# Editing a minibinder against a Janthinobacterium DUF6265 domain-containing protein

Target, a DUF6265 domain-containing protein from Janthinobacterium: MTLLANTFLAALLGLAATAAQAADKAQPAPATAPATAPATAPATVDKLAWLAGCWHVDGAEPGSGEQWSTAAGGTILGTSRTVKGGKTTAFEFVQIRITEPGQLAYIVQPSGKPPVVFNLLRQDQPNEFIFANLDNDFPSRIIYRHDSERILHASISGTLKGKLSTIDFPMTRARCDTTSSERSR

Starting binder: NDDEERKIVYEILNLMEEAVAAVRQGDGDSVRELLREIFDLLNSSDLPEDVRADLRDLVAQVMRKARERAQ

The two are predicted to dock like this:
């Protein structure tokens, strides 16, 4: 398998996320009903402390990945970038924070677009977080799973062109301070 | 084990999202079939009882919200 196949997969993530937001039924009036809260949710972001640092999407072009802050002020901040053909083709800004009691949220702003909120749907295990926005067609779920010290498995799923689709982004921890794709030690 | 449990949970979540899509399309036959598959899988699997109960509650909440939005 070539690195080019994985690079195309990373581009699909950025495009698919944008398409899902653009393909909605035109933005409804701001009378969005409150999100359904899970039965039990974390009271702080500290259970996501392992996310901090930098992650490279496996097999993707150098520079494709995510950067995440340590927790401060009740918030974890992150960015994602997709590099294709030597150019940044997509980027996102993300906040993870408590938005109201019982409601942990993944708040993403794709490529300068308005934020989209994904609320914690499930946390079955301490290393896995499932966020959802069931008003979106794609993605409707975002999953972050910490498989080991160096391995993050992110995935997105939802309905794409009338069909349930899942896209996986296995990532390896990387150094944050490089301009080249040096692997993290 | 945790890998088997995770696969079962993801399958249930996948079926649930298909059922939401079927509600939005007005396809009542598909909704009934998908819900039957979800509950068959919940009842036949080796999920911990707290996970099983949480998933039942989740599916109920999600389907209620989907029906409200379809009106």
């Amino acid at each position: 398998m070539t690195l080019l196949a994985n690079t195309f997969l990373a581009a699909l993530l950025g495009l698919a996320a944008t398409a899902a937001q653009a393909a909605d039924k035109a933005q409804p009036a701001p009378a969005t009903a409150p999100a359904t809260a899970p039965a039990t949710a974390p009271a702080t972001v500290d259970k996501l402390a392992w996310l901090a640092g930098c992650w490279h999407v496996d097999g993707a072009e150098p520079g494709s990945g995510e950067q995440w802050s340590t927790a401060a002020g009740g918030t974890i901040l992150g960015t994602s970038r997709t590099v294709k053909g030597g150019k940044t083709t997509a980027f996102e800004f993300v906040q993870i924070r408590i938005t109201e009691p019982g409601q942990l949220a993944y708040i993403v702003q794709p490529s300068g677009k308005p934020p989209v909120v994904f609320n914690l749907l499930r946390q079955d295990q301490p290393n896995e977080f499932i966020f959802a926005n069931l008003d979106n067609d794609f993605p409707s779920r975002i999953i972050y799973r910490h498989d080991s010290e160096r391995i993050l498995h992110a995935s997105i799923s939802g309905t794409l062109k009338g069909k349930l689709s899942t896209i996986d982004f296995p990532m390896t921890r990387a150094r944050c301070d490089t301009t080249s794709s040096e692997r993290s030690r | 084990n945790d890998d088997e449990e995770r696969k079962i949970v993801y399958e249930i979540l996948n079926l649930m999202e298909e059922a939401v899509a079927a509600v939005r399309q007005g396809d009542g036959d598909s909704v009934r079939e998908l819900l039957r598959e979800i509950f068959d899988l919940l009842n036949s699997s080796d999920l911990p009882e707290d996970v099983r109960a949480d998933l039942r509650d989740l599916v109920a909440q999600v389907m209620r919200k989907a029906r409200e939005r379809a009106q």

All structures and binding effects described here were computed, not measured.

## 1. Positions 13 and 61

The first step changed L to D at position 13 and Q to F at position 61. Binder L13, in helix 1, lay against target R122 and I130, while Q61, in helix 3, had no lasting contact. The pair was predicted to diminish binding, and the starting design remained the parent sequence. The variant could not be placed reliably. A carboxylate may suit the nonpolar I130 poorly, but neither edit was tested alone.

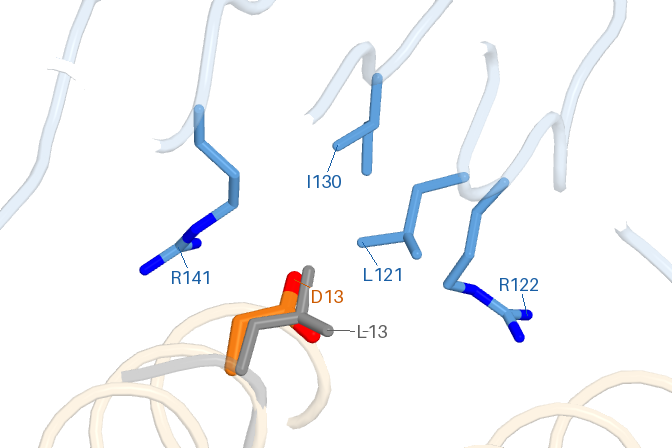
L to D at position 13, overlaid on the earlier pose near target R122 and I130, with the old side chain gray, the new one orange and target residues blue. Dashes in these pictures mark polar contacts in a single prediction; some don't hold up in repeat predictions, and the text doesn't count them.

## 2. Position 13

The same leucine, beside target R122 and I130, was edited alone, L to M at position 13. This was predicted to destabilize the complex and was not kept. The binding geometry became uncertain. Since methionine is also hydrophobic, the site may need a compact, branched shape as well.

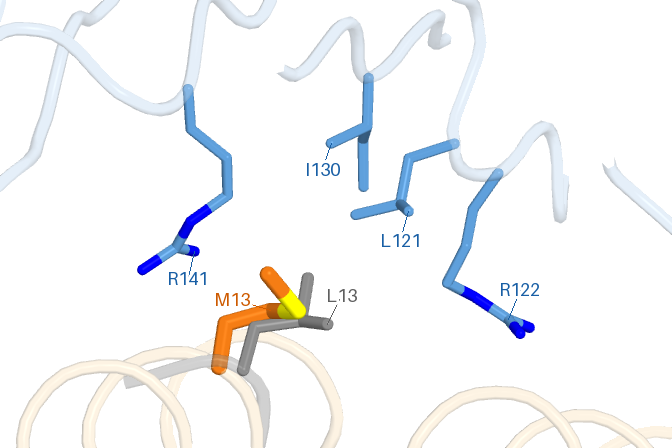
L to M at position 13, overlaid on the earlier pose near target L121, R122 and I130.

## 3. Positions 13 and 54

This step combined L to N at position 13 with D to K at position 54. Binder L13 contacted target R122 and I130, and D54, in helix 3, grazed R122. Binding was predicted to diminish, so the parent sequence stood. No dependable arrangement emerged. A polar amide beside I130 and a positive charge near R122 were both plausible liabilities.

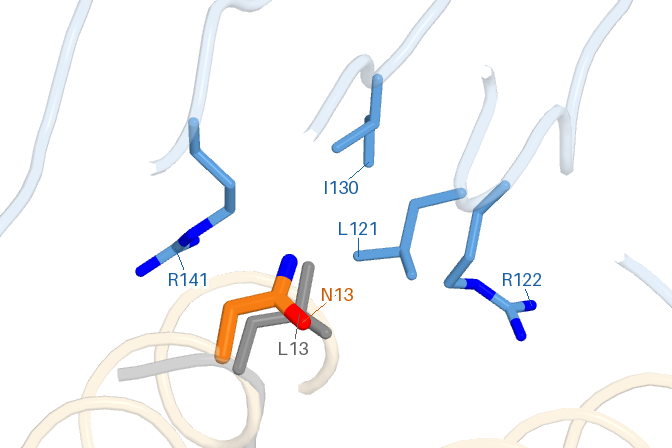
L to N at position 13, overlaid on the earlier pose near target R122, I130 and R141.

## 4. Position 10

Binder Y10, in helix 1, hydrogen-bonded to target E128 and rested on E128 and I143. Changing Y to K at position 10 was predicted to diminish binding, and the edit was dropped. The variant's placement was uncertain. Although lysine could in principle pair with E128, its flexible chain may have been a poor substitute for a ring.

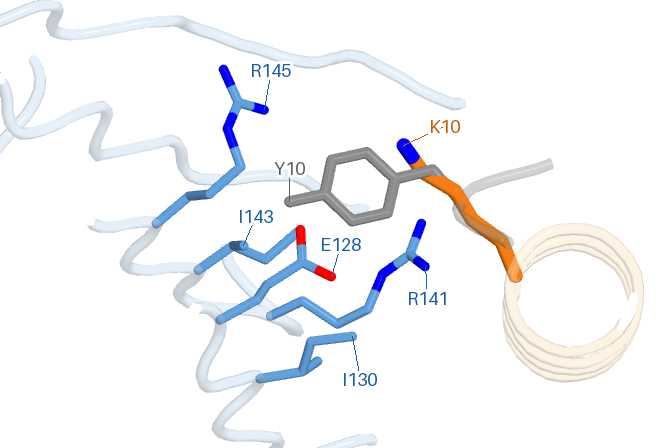
Y to K at position 10, with target E128, I130 and I143.

## 5. Position 10

The next edit, Y to H at position 10, again replaced the ring that met target E128 and I143. It was predicted to stabilize the complex, and the variant became the parent sequence. Binder H10 kept the hydrogen bond to E128 and the packing on I143. The binder shifted, and its L58 left target R122. Histidine probably preserved the useful combination of a ring and a hydrogen-bonding group, though the contacts did not explain the gain.

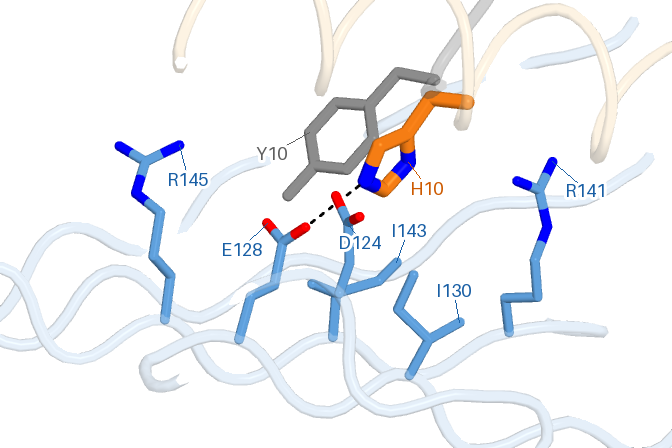
Y to H at position 10, with target E128, I130 and I143.

## 6. Position 6

Binder R6, in helix 1, lay against target E128 and R145, close to the latter's like charge. The edit R to E at position 6 was predicted to destabilize the complex severely and was discarded. No reliable pose was found. Any relief near R145 may have been outweighed by placing another acid beside target E128.

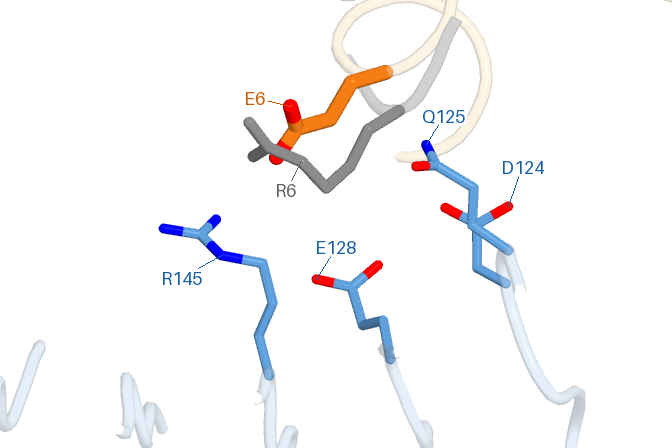
R to E at position 6, overlaid on the earlier pose near target E128 and R145.

## 7. Positions 13 and 61

This step made the edits L to W at position 13 and Q to V at position 61. Binder L13 now sat against target L121 and I130, and Q61 still lacked a steady partner. Together the edits were predicted to diminish binding sharply, and neither was kept. The variant had no well-defined placement. Tryptophan may have been too bulky, although valine, which favors helices less than glutamine, could have contributed.

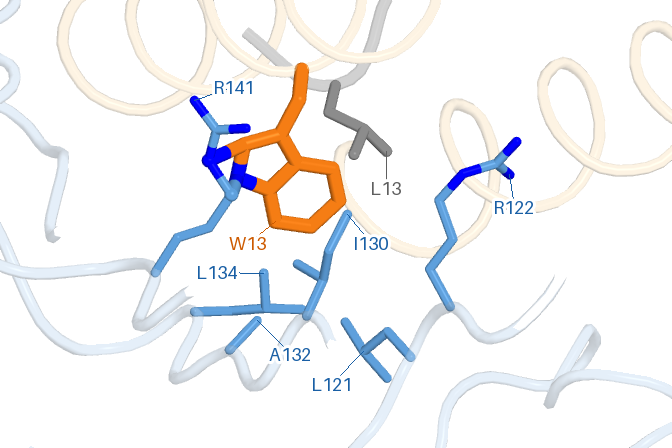
L to W at position 13, with target L121, I130, A132 and L134.

## 8. Positions 2 and 13

Here D to Q at position 2 accompanied L to I at position 13. Binder D2, at the start of helix 1, hydrogen-bonded through its backbone to target Q125, and L13 touched target L121 and I130. A boost in binding was predicted, and both edits entered the parent sequence.

Binder Q2 kept the backbone bond and also packed against Q125, while I13 met L121 and R141. Binder H10 lost contact with target I143, and binder R24 lost its salt bridge to target D137. Removing a charge near the loop bearing target D124 may have helped, and isoleucine retained a branched hydrophobic shape, but their contributions could not be separated.

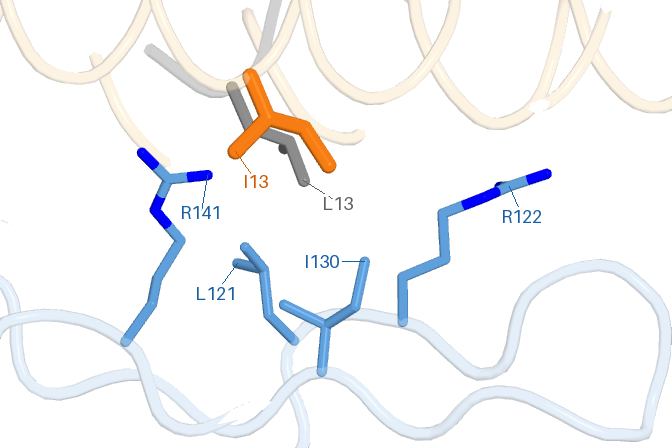
L to I at position 13, with target L121, I130 and R141.

## 9. Position 5

Binder E5, in helix 1, sat near the like charge of target D124. Changing E to R at position 5 was predicted to destabilize the complex greatly, leaving the parent sequence in place. The variant could not be positioned with confidence. Charge alone would have suggested the opposite result, and the contacts offered no explanation.

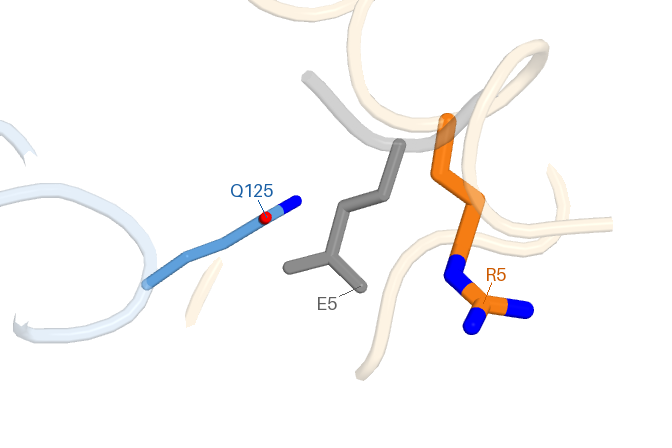
E to R at position 5, overlaid on the earlier pose near target Q125.

## 10. Position 65

Binder K65, in helix 3, had no consistent target contact. The edit K to I at position 65 was predicted to boost binding and was carried forward. Binder I65 packed against target L134 and D135, probably giving the exposed leucine a nonpolar partner.

The pose also shifted. Binder Q2 gained a hydrogen bond to the backbone of target D124, and binder R6 and H10 gained packing on target E128 and I130, respectively. Binder R6, V9 and E17 lost their respective packing on target R145, D124 and L134, so the benefit may not have been purely local.

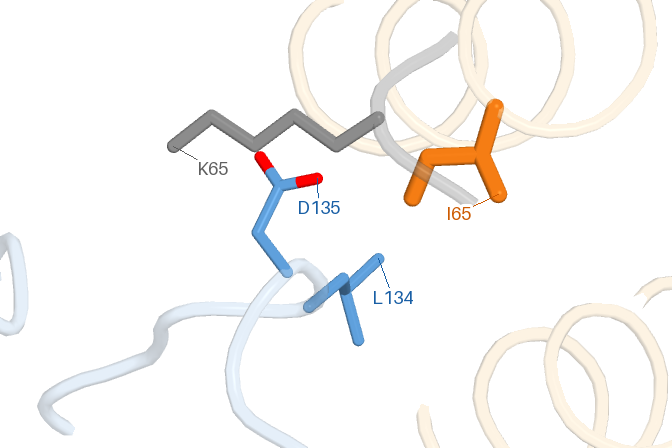
K to I at position 65, with the old binder overlaid on the new pose near target L134 and D135.

## 11. Position 51

Binder V51, early in helix 3, rested against target Q123. With V changed to E at position 51, binding was predicted to diminish steeply, and the edit was rejected. The pose was unresolved. A longer, charged side chain may have fitted poorly against this loop, which also carries the acidic D124.

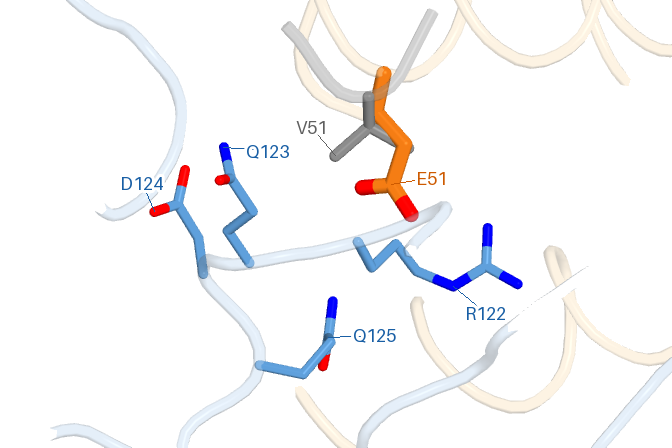
V to E at position 51, with target R122, Q123 and D124.

## 12. Positions 10 and 13

Two starting residues were restored, H to Y at position 10 and I to L at position 13. Binder H10 had bonded to target E128 and touched I130, while I13 had touched target L121, I130 and R141. Predicted binding was essentially unchanged, and the parent sequence was retained.

Binder Y10 kept histidine's contacts and added packing on E128 and I143, while L13 had the same partners as isoleucine. Binder L55 replaced L58 against target L121, and binder E68 approached the like charge of target D135. The two pairs appeared interchangeable here, although opposing effects could have cancelled.

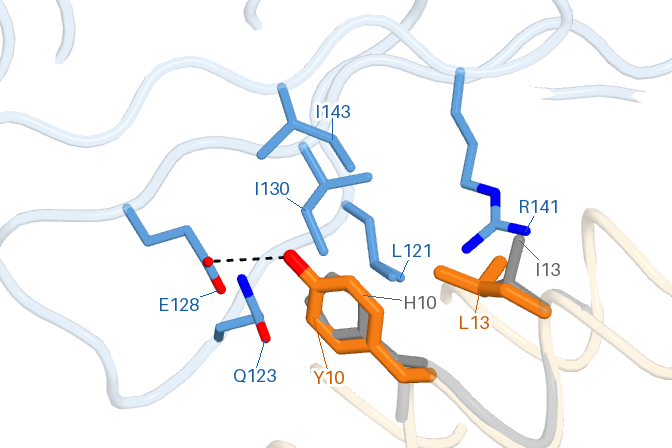
H to Y at position 10 and I to L at position 13, with target L121, E128, I130, R141 and I143.

## 13. Positions 5 and 51

This step paired E to D at position 5 with V to F at position 51. Binder E5 lay near target D124, and V51 touched target Q123. The combination was predicted to destabilize the complex markedly and was set aside. No trustworthy geometry resulted. Phenylalanine may have crowded the target loop, or aspartate may have weakened helix 1.

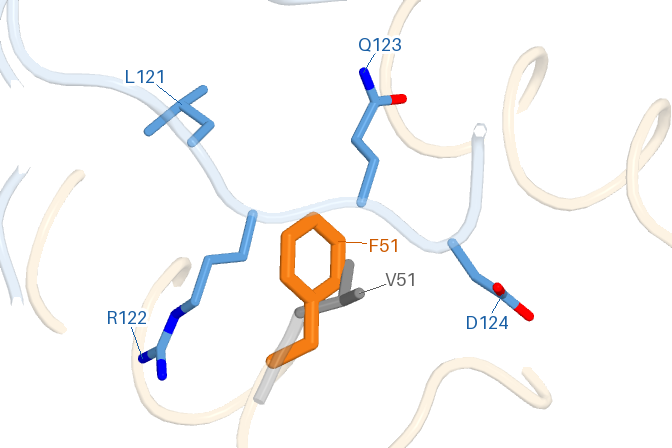
V to F at position 51, overlaid on the earlier pose near target R122, Q123 and D124.

## 14. Positions 20 and 58

The edits were V to A at position 20 and L to H at position 58. Binder V20, in helix 1, brushed target L134, while L58, in helix 3, lay on target L121, A132 and L134. They were predicted to diminish binding substantially, and the parent sequence stayed. The variant's pose was uncertain. A polar ring on this hydrophobic patch was a likely cause, but the smaller alanine could also have loosened packing.

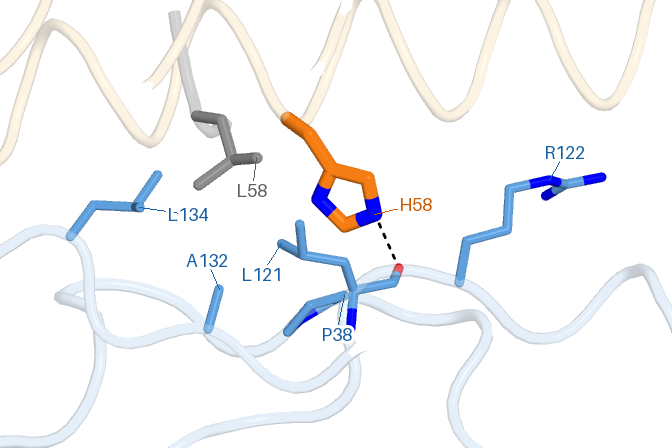
L to H at position 58, with target L121, A132 and L134.

## 15. Position 25

Binder Q25, late in helix 1, only skimmed target G162. Changing Q to S at position 25 was predicted to leave binding about the same and was not adopted. Binder S25 made no persistent contact, suggesting that this peripheral position contributed little.

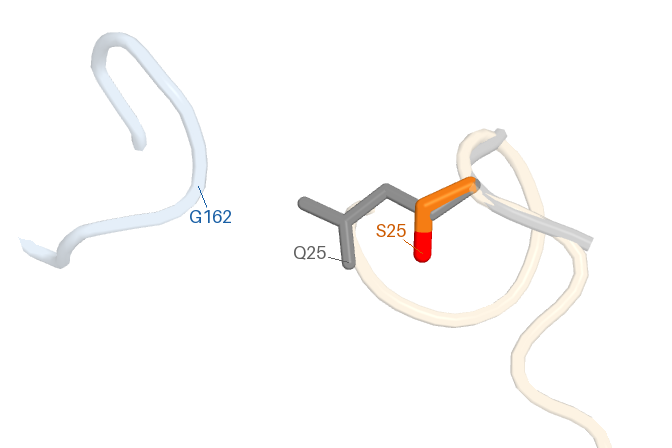
Q to S at position 25, with target G162.

## 16. Position 50

Binder D50, near the start of helix 3, packed against target R122. The edit D to P at position 50 was predicted to stabilize the complex and joined the parent sequence. Binder P50 kept that packing and added a hydrogen bond from its backbone to R122. Proline is often tolerated in a helix's first turn and may have steadied the backbone there.

Elsewhere, binder E5 moved away from the charge of target D124. Binder R24 lost a hydrogen bond to the backbone of target D135, and binder L58 left target L121.

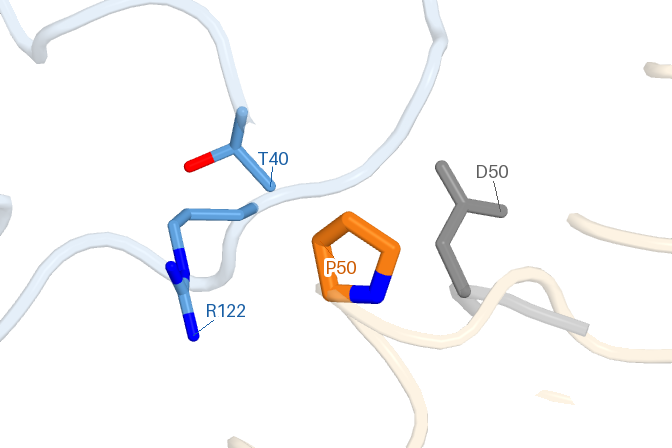
D to P at position 50, with target T40 and R122.

## 17. Positions 13 and 51

This step combined I to L at position 13 with V to T at position 51. Binder I13 touched target L121, I130 and R141, and V51 touched target Q123. The pair was predicted to boost binding, and both edits were kept.

Binder L13 packed on I130 and R141, and T51 hydrogen-bonded to the backbone of target R122. Binder E5 lost a hydrogen bond to the backbone of target D124 and again lay near its charge. Threonine offered a hydroxyl at roughly valine's size, a plausible advantage, but its effect was not isolated.

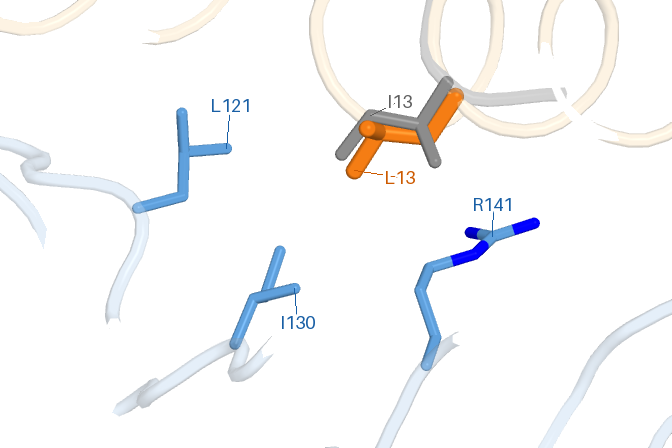
I to L at position 13, with target L121, I130 and R141.

## The final design and what the predictions favored

The best design overall came from step 17: NQDEERKIVHEILNLMEEAVAAVRQGDGDSVRELLREIFDLLNSSDLPEPTRADLRDLVAQVMRIARERAQ

It carried Q2, H10, P50, T51 and I65 in place of the starting residues. It was predicted to bind far better than the starting binder, with a confidently modelled interface.

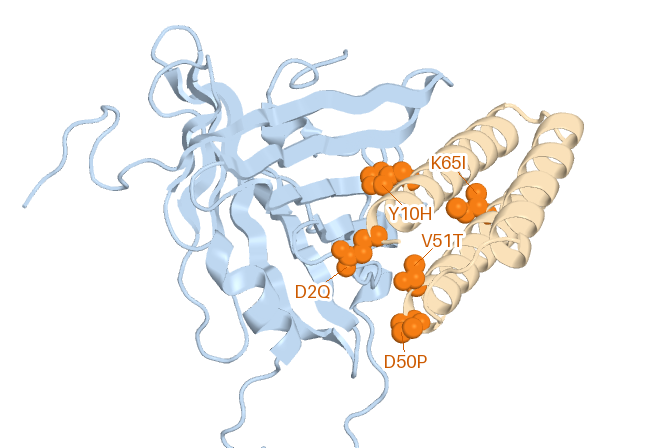
The final complex, with the target pale blue, the binder pale orange and side chains differing from the start shown as orange spheres.

The predictions favored nonpolar side chains over the target's L121, I130, A132 and L134. These included leucine or isoleucine at binder position 13, leucine at 58 and isoleucine at 65, supported by binder M16 and L55. Position 10 suited a hydrogen-bonding ring, histidine or tyrosine, facing target E128, with binder R6 alongside. Along the target loop from R122 to Q125, the favored design used uncharged residues: glutamine at 2, proline at 50 and the small, hydrogen-bonding threonine at 51.

Polar contacts completed the modelled interface. Binder E17, R24, D54 and R64 formed salt bridges with target R141, D137, R122 and D135, respectively. Binder N14 hydrogen-bonded to target R141, and binder Q61 to the backbone of target L134 and D135. None of these binder residues was edited alone.

The predictions disfavored lysine at binder position 10, methionine at 13, glutamate at 51, and charge reversal at 5 or 6, even where a like charge lay nearby. Evidence from paired edits was less certain, but argued against polar or very bulky residues at 13, phenylalanine at 51 and histidine at 58.